# Fitting a minibinder to a DUF6969 domain

This site poses a problem of mixed chemistry. Leucines, valines, alanines and a tryptophan offer greasy surface to cover, but among them lie an asparagine, an aspartate and an arginine, polar groups that are costly to shield from water without a partner. The target is a DUF6969 domain-containing protein from an unclassified Acidiphilium.

Target sequence: MSGWRFFYHAHAVRERLRAEHGHFHIFTPGPAGGMGFTHLIGISVDVQGLPIRLFTTNRWVTDEAWQPAAAIGRRVLRPRLAGASPGDVACWLENLVVLFAPDIVALLYARDARMGSGIGPGDRRFEDRRLRIPSQTRVSLAAALRRLAAA

Starting minibinder, 66 residues: KFEFDKKKVKKIIRKIAKIEGNEGQILFQSFLINIVRKYVKNGATPEEIENLIDFLIDYFEELKKR

Predicted starting complex, target first:
């Protein structure tokens, strides 16, 4: 049933916030007729497991099947990580994706703007090692929940 | 005025707080997101939601200190 994937990764903190313990990468299915997955969003967590940063990545970072923001942005409303129970990491990640949906959409469009116009599959910009994280923003669970009340 | 069932919610939070490791934190975050959405949908004011968020976070943190 699941069409989506995720994994967790702890990295050296040079490219991340100092308080960050690690991060999840969340992928949505790649283009129709092909194989692979498109990176949707990264979610950084602190040592307590609280979300602290959302970020996108250049294609080379995860070797993804790249799709523009317009093709994948609306998927944030219905993530499909196939969680089995309320305590599952997958269910929790789905809840975070829906909660942060406006931020994720904005970051995906910011990612595309940073990559630039006219980018095609063979473009050297996809291999630019100096461009690892085209867009990112700090988040907190409490702030996102307060935004729901204000809507 | 909107009211929530503090006794029922506290009981759920106490069960979650007894869960060791990251599973408890994950379940708490999912519970918090879902209950806030439920009360927003049911017409709670921004002030009531702020109080709910603060109460749930503070209560969970108190229980984890034990």

Every structure and outcome here comes from computational prediction, and none has been tested experimentally. Mutated residues always belong to the binder, which meets the target with its second and third helices.

## L27A/L32I/I49Y

Q: Leu27 rests on the target's Pro86, Leu32 on Leu141 and Leu145, and Ile49 on Ala149. Would L27A/L32I/I49Y leave predicted binding unaffected?

A: No, it drops sharply, and the model cannot place the binder reliably. Lost packing or crowding by tyrosine could be responsible.

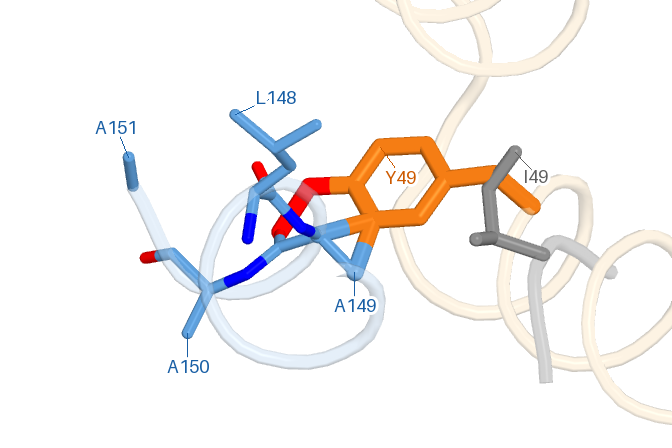
I49Y near the target's Leu148, Ala149 and Ala150, with the old side chain gray, the new one orange and target residues blue. The close-ups each come from a single predicted structure, whose polar contacts are dashed; some don't hold up in repeat predictions, and the text doesn't count them.

## Q25Y/N34Q/R37M

Q: Gln25 grazes the target's Gln48 and Leu50, Asn34 grazes Asn95, and Arg37 brushes Val98, Leu99 and Leu148. Which way would Q25Y/N34Q/R37M move predicted binding?

A: Downward, most likely. Yet Tyr25 leans on Gln48, Gln34 hydrogen-bonds to Asn95, and Met37 settles against all three hydrophobic neighbors. These contacts do not explain the loss.

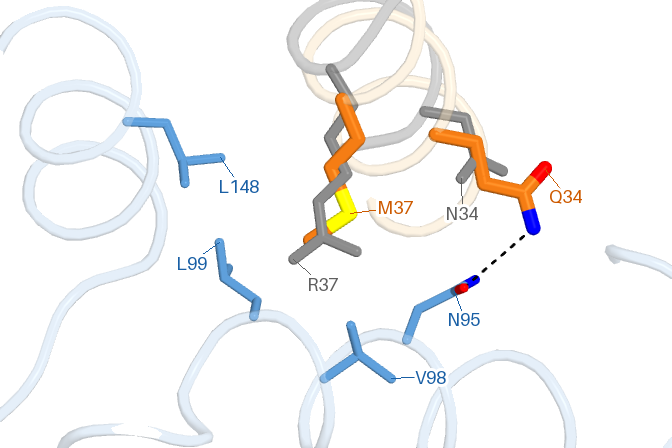
R37M and N34Q beside the target's Asn95, Val98, Leu99 and Leu148.

## Q25Y/R37Y/Y59F

Q: Gln25 and Arg37 only skim the target, and Tyr59 makes no lasting contact. Is Q25Y/R37Y/Y59F predicted to outperform the starting design?

A: No, it underperforms. Tyr25 again meets the target's Gln48, Tyr37 lies against Leu148, and Phe59 stays clear. Q25Y is common to both of these setbacks, which makes it a suspect.

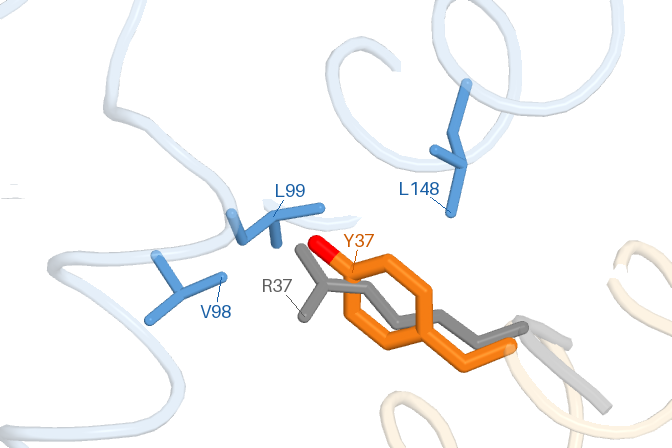
R37Y with the target's Val98, Leu99 and Leu148.

## Q25N/Q29Y/E50W

Q: Gln25 is peripheral. Gln29 hydrogen-bonds to the target's Gly49 backbone and Trp92 while nestling among Leu50, Trp92 and Leu141. Glu50 forms a salt bridge with Arg146. Going by the prediction, would you keep Q25N/Q29Y/E50W?

A: Drop it; modelled binding suffers badly, with no dependable pose. Tyrosine probably cannot reproduce glutamine's hydrogen bonds, though the other mutations may contribute.

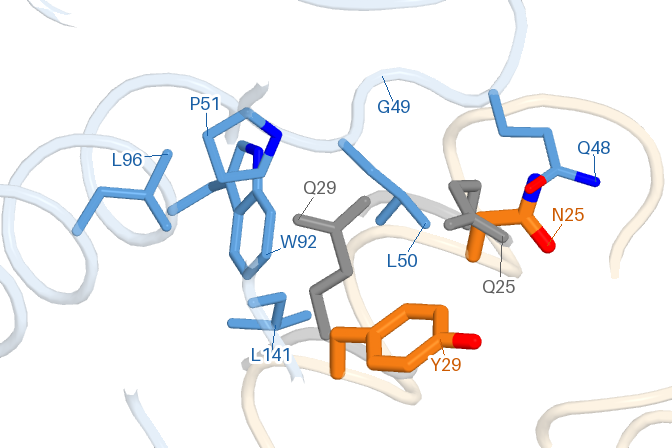
Q29Y and Q25N around the target's Gln48, Gly49, Leu50 and Trp92.

## I33S/V36P/E50R

Q: Ile33 sits against the target's Asn95, Leu99 and Leu141, Val36 against Leu145, and Glu50 pairs with Arg146. Does I33S/V36P/E50R retain, exceed or fall short of the starting design's predicted binding?

A: It falls far short, and its placement is uncertain. Each mutation is a plausible cause: serine gives up hydrophobic bulk, proline disrupts helices, and arginine faces a like charge.

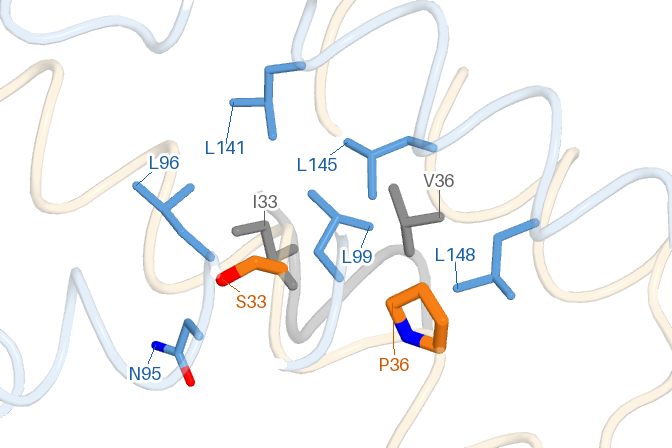
I33S and V36P facing the target's Asn95, Leu99, Leu141 and Leu145.

## Q29A

Q: Gln29 bridges the target's Gly49 backbone and Trp92. Is it true that Q29A alone would leave predicted binding unchanged?

A: No, it falls steeply, leaving no trustworthy pose. Alanine suits a helix but removes both the hydrogen bonds and most of the packing, so Gln29 appears to be an anchor.

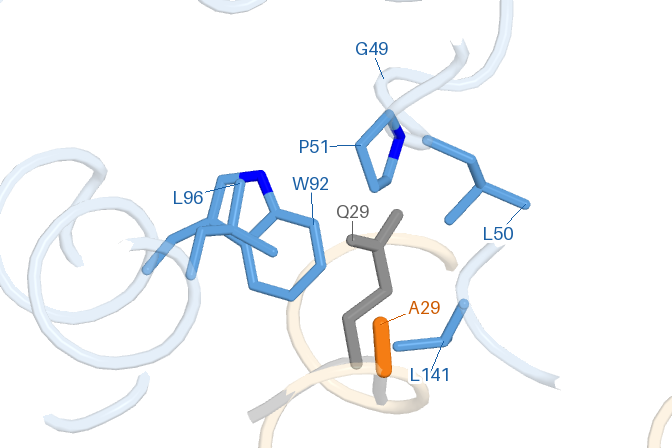
Q29A amid the target's Gly49, Leu50, Trp92 and Leu141.

## Q25Y

Q: Gln25 has only a light touch on the target's Gln48 and Leu50. If the starting design acquires Q25Y alone, where does predicted binding go?

A: Far downward, although Tyr25 does pack against Gln48. The contacts offer no explanation. Both earlier variants containing Q25Y lost less, so their other mutations may have partly compensated.

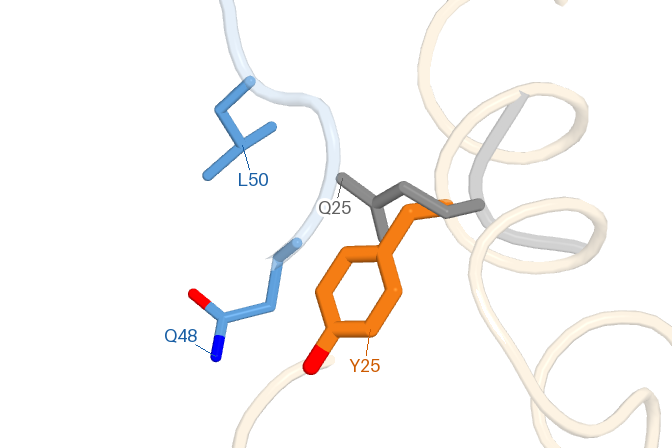
Q25Y next to the target's Gln48 and Leu50.

## N22V/I49V/E50F

Q: Asn22 has no stable contact, Ile49 touches the target's Ala149, and Glu50 makes its salt bridge to Arg146. Is N22V/I49V/E50F expected to bind better than the starting design?

A: Yes, it outperforms in the prediction and becomes the best design so far, carrying all three mutations forward. Val22 stays off the target, Val49 keeps Ala149, and Phe50 covers Arg146 and Ala149. An aromatic ring can lie favorably along arginine, which may outweigh the lost salt bridge, but no mutation is isolated here.

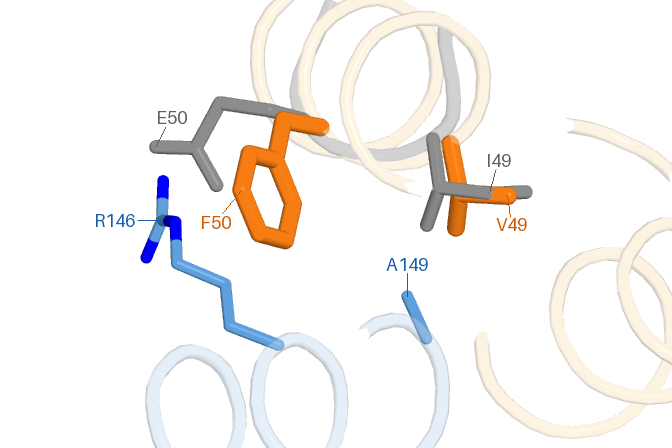
E50F and I49V against the target's Arg146 and Ala149.

## I26Y/I33R/P46M

Q: Ile26 contacts the target's Val89 and Trp92, Ile33 contacts Asn95, Leu99 and Leu141, and Pro46 contacts Ala149 and Ala150. Would you keep or drop I26Y/I33R/P46M?

A: Drop it; predicted binding is far weaker and the docking unreliable. Burying arginine among leucines is one likely cost.

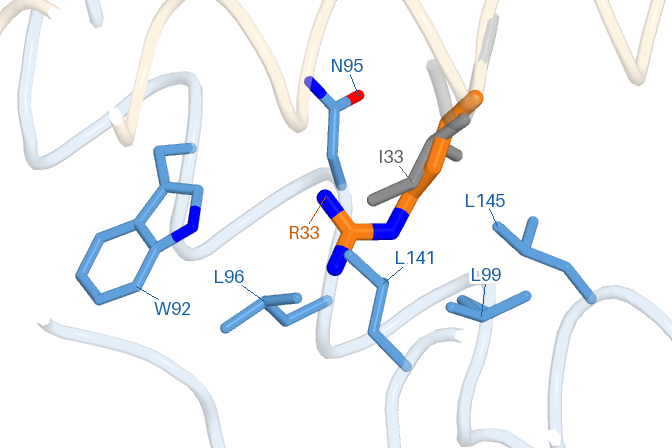
I33R, overlaid on the earlier design's pose, near the target's Asn95, Leu99 and Leu141.

## N34R

Q: Asn34 just reaches the target's Asn95. Does N34R retain, exceed or fall short of the predicted binding of the best design so far?

A: It retains it, and Asn34 stays. Arg34 makes the same faint contact, suggesting that its charge can remain in water.

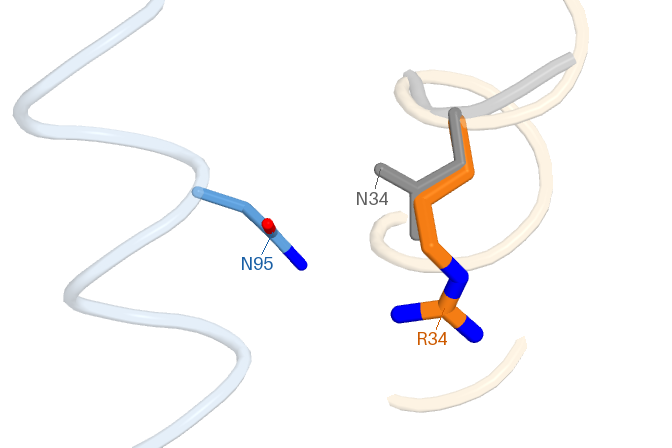
N34R alongside the target's Asn95.

## V36K

Q: Val36 rests on the target's Leu145. Would predicted binding be indifferent to V36K?

A: No, it plunges, and the model finds no convincing arrangement. A long, charged side chain probably cannot be accommodated on this hydrophobic surface.

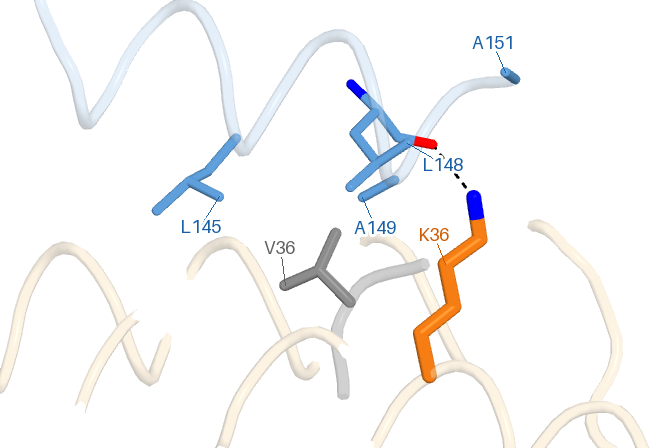
V36K by the target's Leu145, Leu148 and Ala149.

## I53E

Q: Ile53 lies across the target's Leu145 and Arg146. In which direction would I53E push predicted binding?

A: Downward, most likely. Glu53 keeps Leu145 but loses Arg146, forming no salt bridge, and the binder's Leu32 slips off Leu141. Hydrophobic packing seems more useful here than a complementary charge.

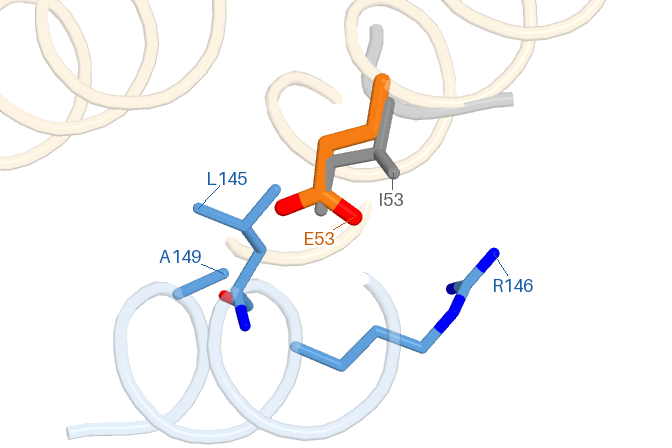
I53E opposite the target's Leu145, Arg146 and Ala149.

## V36A/F50W/D54V

Q: Val36 touches the target's Leu145, Phe50 covers Arg146 and Ala149, and Asp54 forms a salt bridge with Arg146. Is V36A/F50W/D54V predicted to beat the best design so far?

A: No, they perform alike, so nothing carries forward. Trp50 spreads onto Leu145, while Ala36 only grazes Leu148 and Val54 leaves the target. The binder's Leu32, Val40 and Ile53 each lose a contact too. The larger ring may offset these losses.

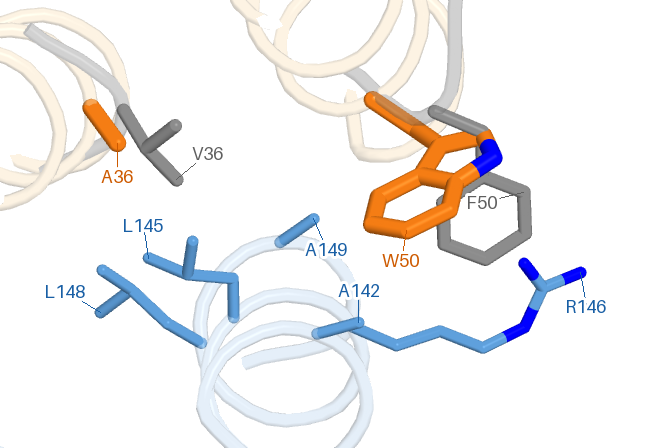
F50W and V36A with the target's Leu145, Arg146, Leu148 and Ala149.

## V40I

Q: Val40, on the binder's second helix, meets the target's Ala149. Would you keep V40I or drop it?

A: Keep it; predicted binding improves, making this the best design so far. Ile40 holds Ala149 and also reaches Leu148. Its extra carbon probably fills a small hydrophobic gap.

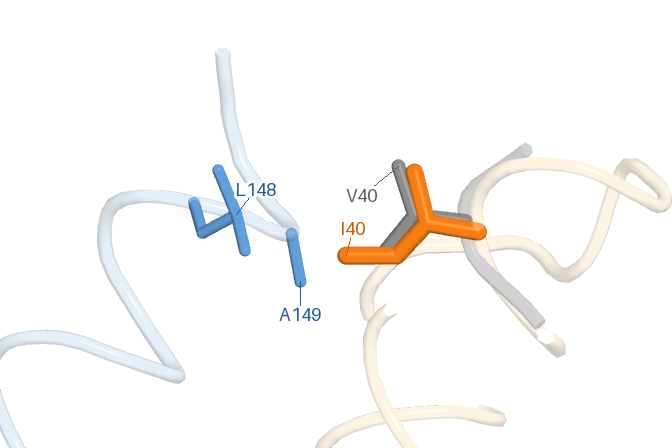
V40I beside the target's Leu148 and Ala149.

## S30N/I33Q/I40M

Q: Ser30 hydrogen-bonds to the target's Asn95, Ile33 fits against Asn95, Leu99 and Leu141, and Ile40 covers Leu148 and Ala149. Does S30N/I33Q/I40M match, exceed or trail the best design so far in predicted binding?

A: It trails by a wide margin, with no settled pose. Asparagine may be too long for serine's hydrogen bond, and glutamine too polar for the leucines.

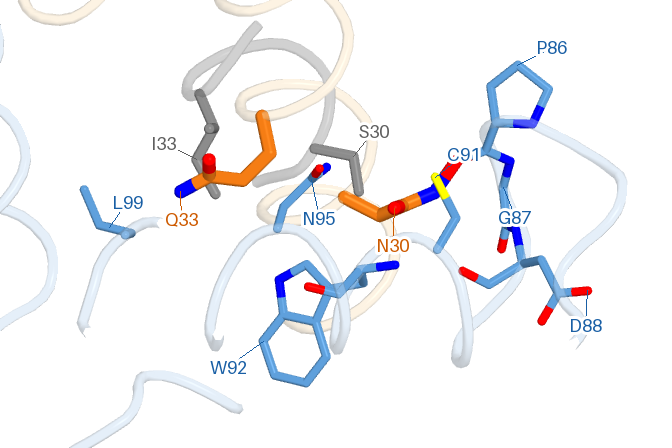
S30N and I33Q near the target's Trp92, Asn95 and Leu99.

## E23M/P46R/F50Q

Q: Glu23 sits near the target's like-charged Asp88, Pro46 touches Ala149 and Ala150, and Phe50 lies on Arg146. Would E23M/P46R/F50Q leave predicted binding as it is?

A: No, it drops. Met23 removes the repulsion but only brushes Asp88 and Val89, Arg46 keeps just Ala150, and Gln50 still meets Arg146. Losing the ring and proline's compact fit may outweigh any electrostatic relief.

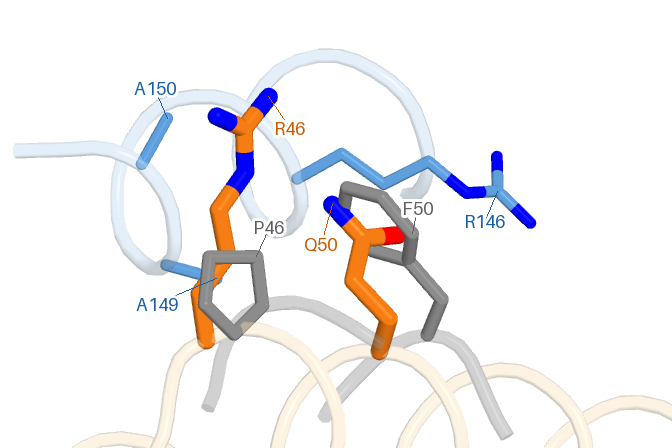
P46R and F50Q facing the target's Arg146, Ala149 and Ala150.

## S30W/V36K/R37G

Q: Ser30 bonds to the target's Asn95, Val36 rests on Leu145, and Arg37 skims Val98 and Leu148. Where would S30W/V36K/R37G take predicted binding?

A: Sharply downward, with the binder's position left in doubt. V36K was very damaging alone and may suffice, so this says little about tryptophan or glycine.

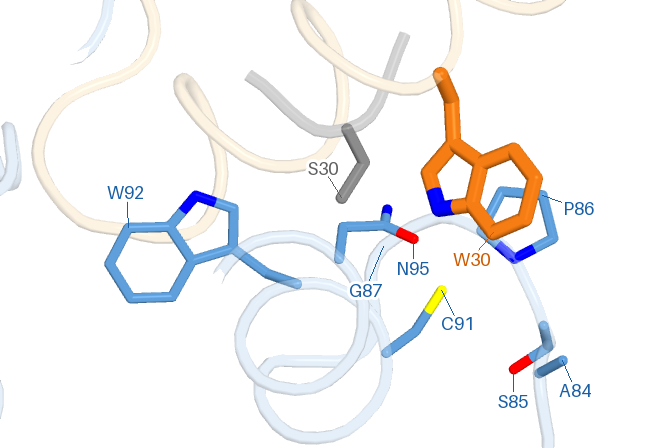
S30W near the target's Pro86, Cys91, Trp92 and Asn95.

## Q25M/I33F/D54L

Q: Gln25 grazes the target's Gln48 and Leu50, Ile33 contacts Asn95, Leu99 and Leu141, and Asp54 pairs with Arg146. Does Q25M/I33F/D54L outperform the best design so far in predicted binding?

A: No, it greatly underperforms and yields no credible pose. Phenylalanine is hydrophobic but may be too bulky for isoleucine's niche, though the other two mutations could share the blame.

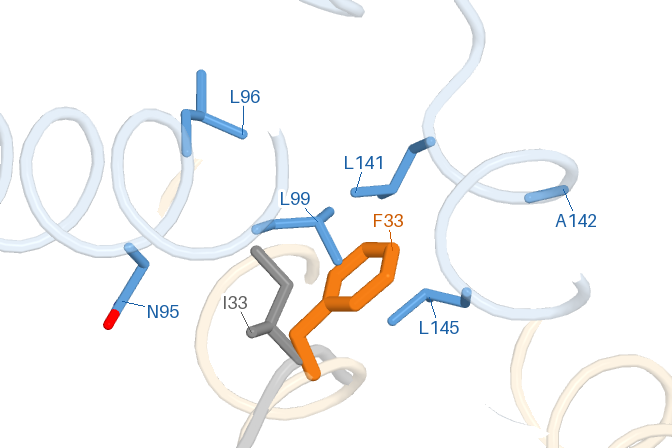
I33F, overlaid on the earlier design's pose, among the target's Asn95, Leu99, Leu141 and Leu145.

## What this target wants

The best design overall is N22V/V40I/I49V/E50F, which is predicted to bind better than the start and has a confidently modelled interface.

Final sequence: KFEFDKKKVKKIIRKIAKIEGVEGQILFQSFLINIVRKYIKNGATPEEVFNLIDFLIDYFEELKKR

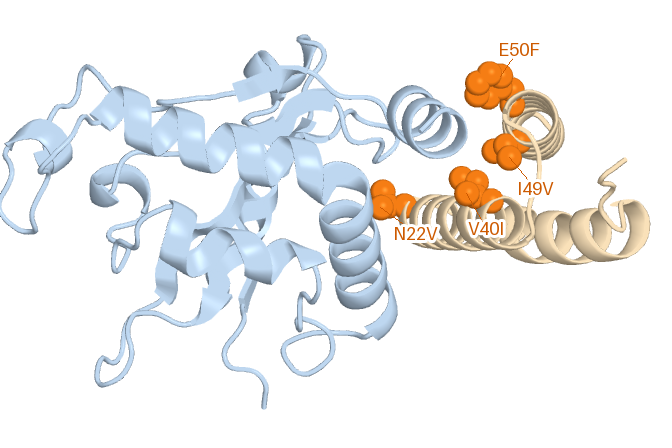
The final complex, with the target pale blue, the binder pale orange and side chains that differ from the start as orange spheres.

On the binder's second helix, the predictions favor glutamine at 29, hydrogen-bonded to the target's Gly49 backbone and Trp92. Around it, they retain Ser30 for Asn95 and aliphatic side chains at 26, 27, 32, 33 and 36. Every variant replacing Ile33 fares much worse, though always with other mutations present. Isoleucine is preferred to valine at 40, where it reaches the target's Leu148.

On the third helix, they favor compact Pro46 and Val49 against the target's Ala149 and hydrophobic Ile53 over Leu145 and Arg146. An aromatic ring at 50 appears to suit Arg146, although it is never tested alone. Asp54 keeps its salt bridge, but one variant holds level without it.

The predictions argue against alanine at 29, lysine at 36, glutamate at 53 and tyrosine at 25, while tolerating arginine at the peripheral position 34. Overall, they favor preserving the polar anchor and covering the target's hydrophobic surface with closely fitting, uncharged side chains.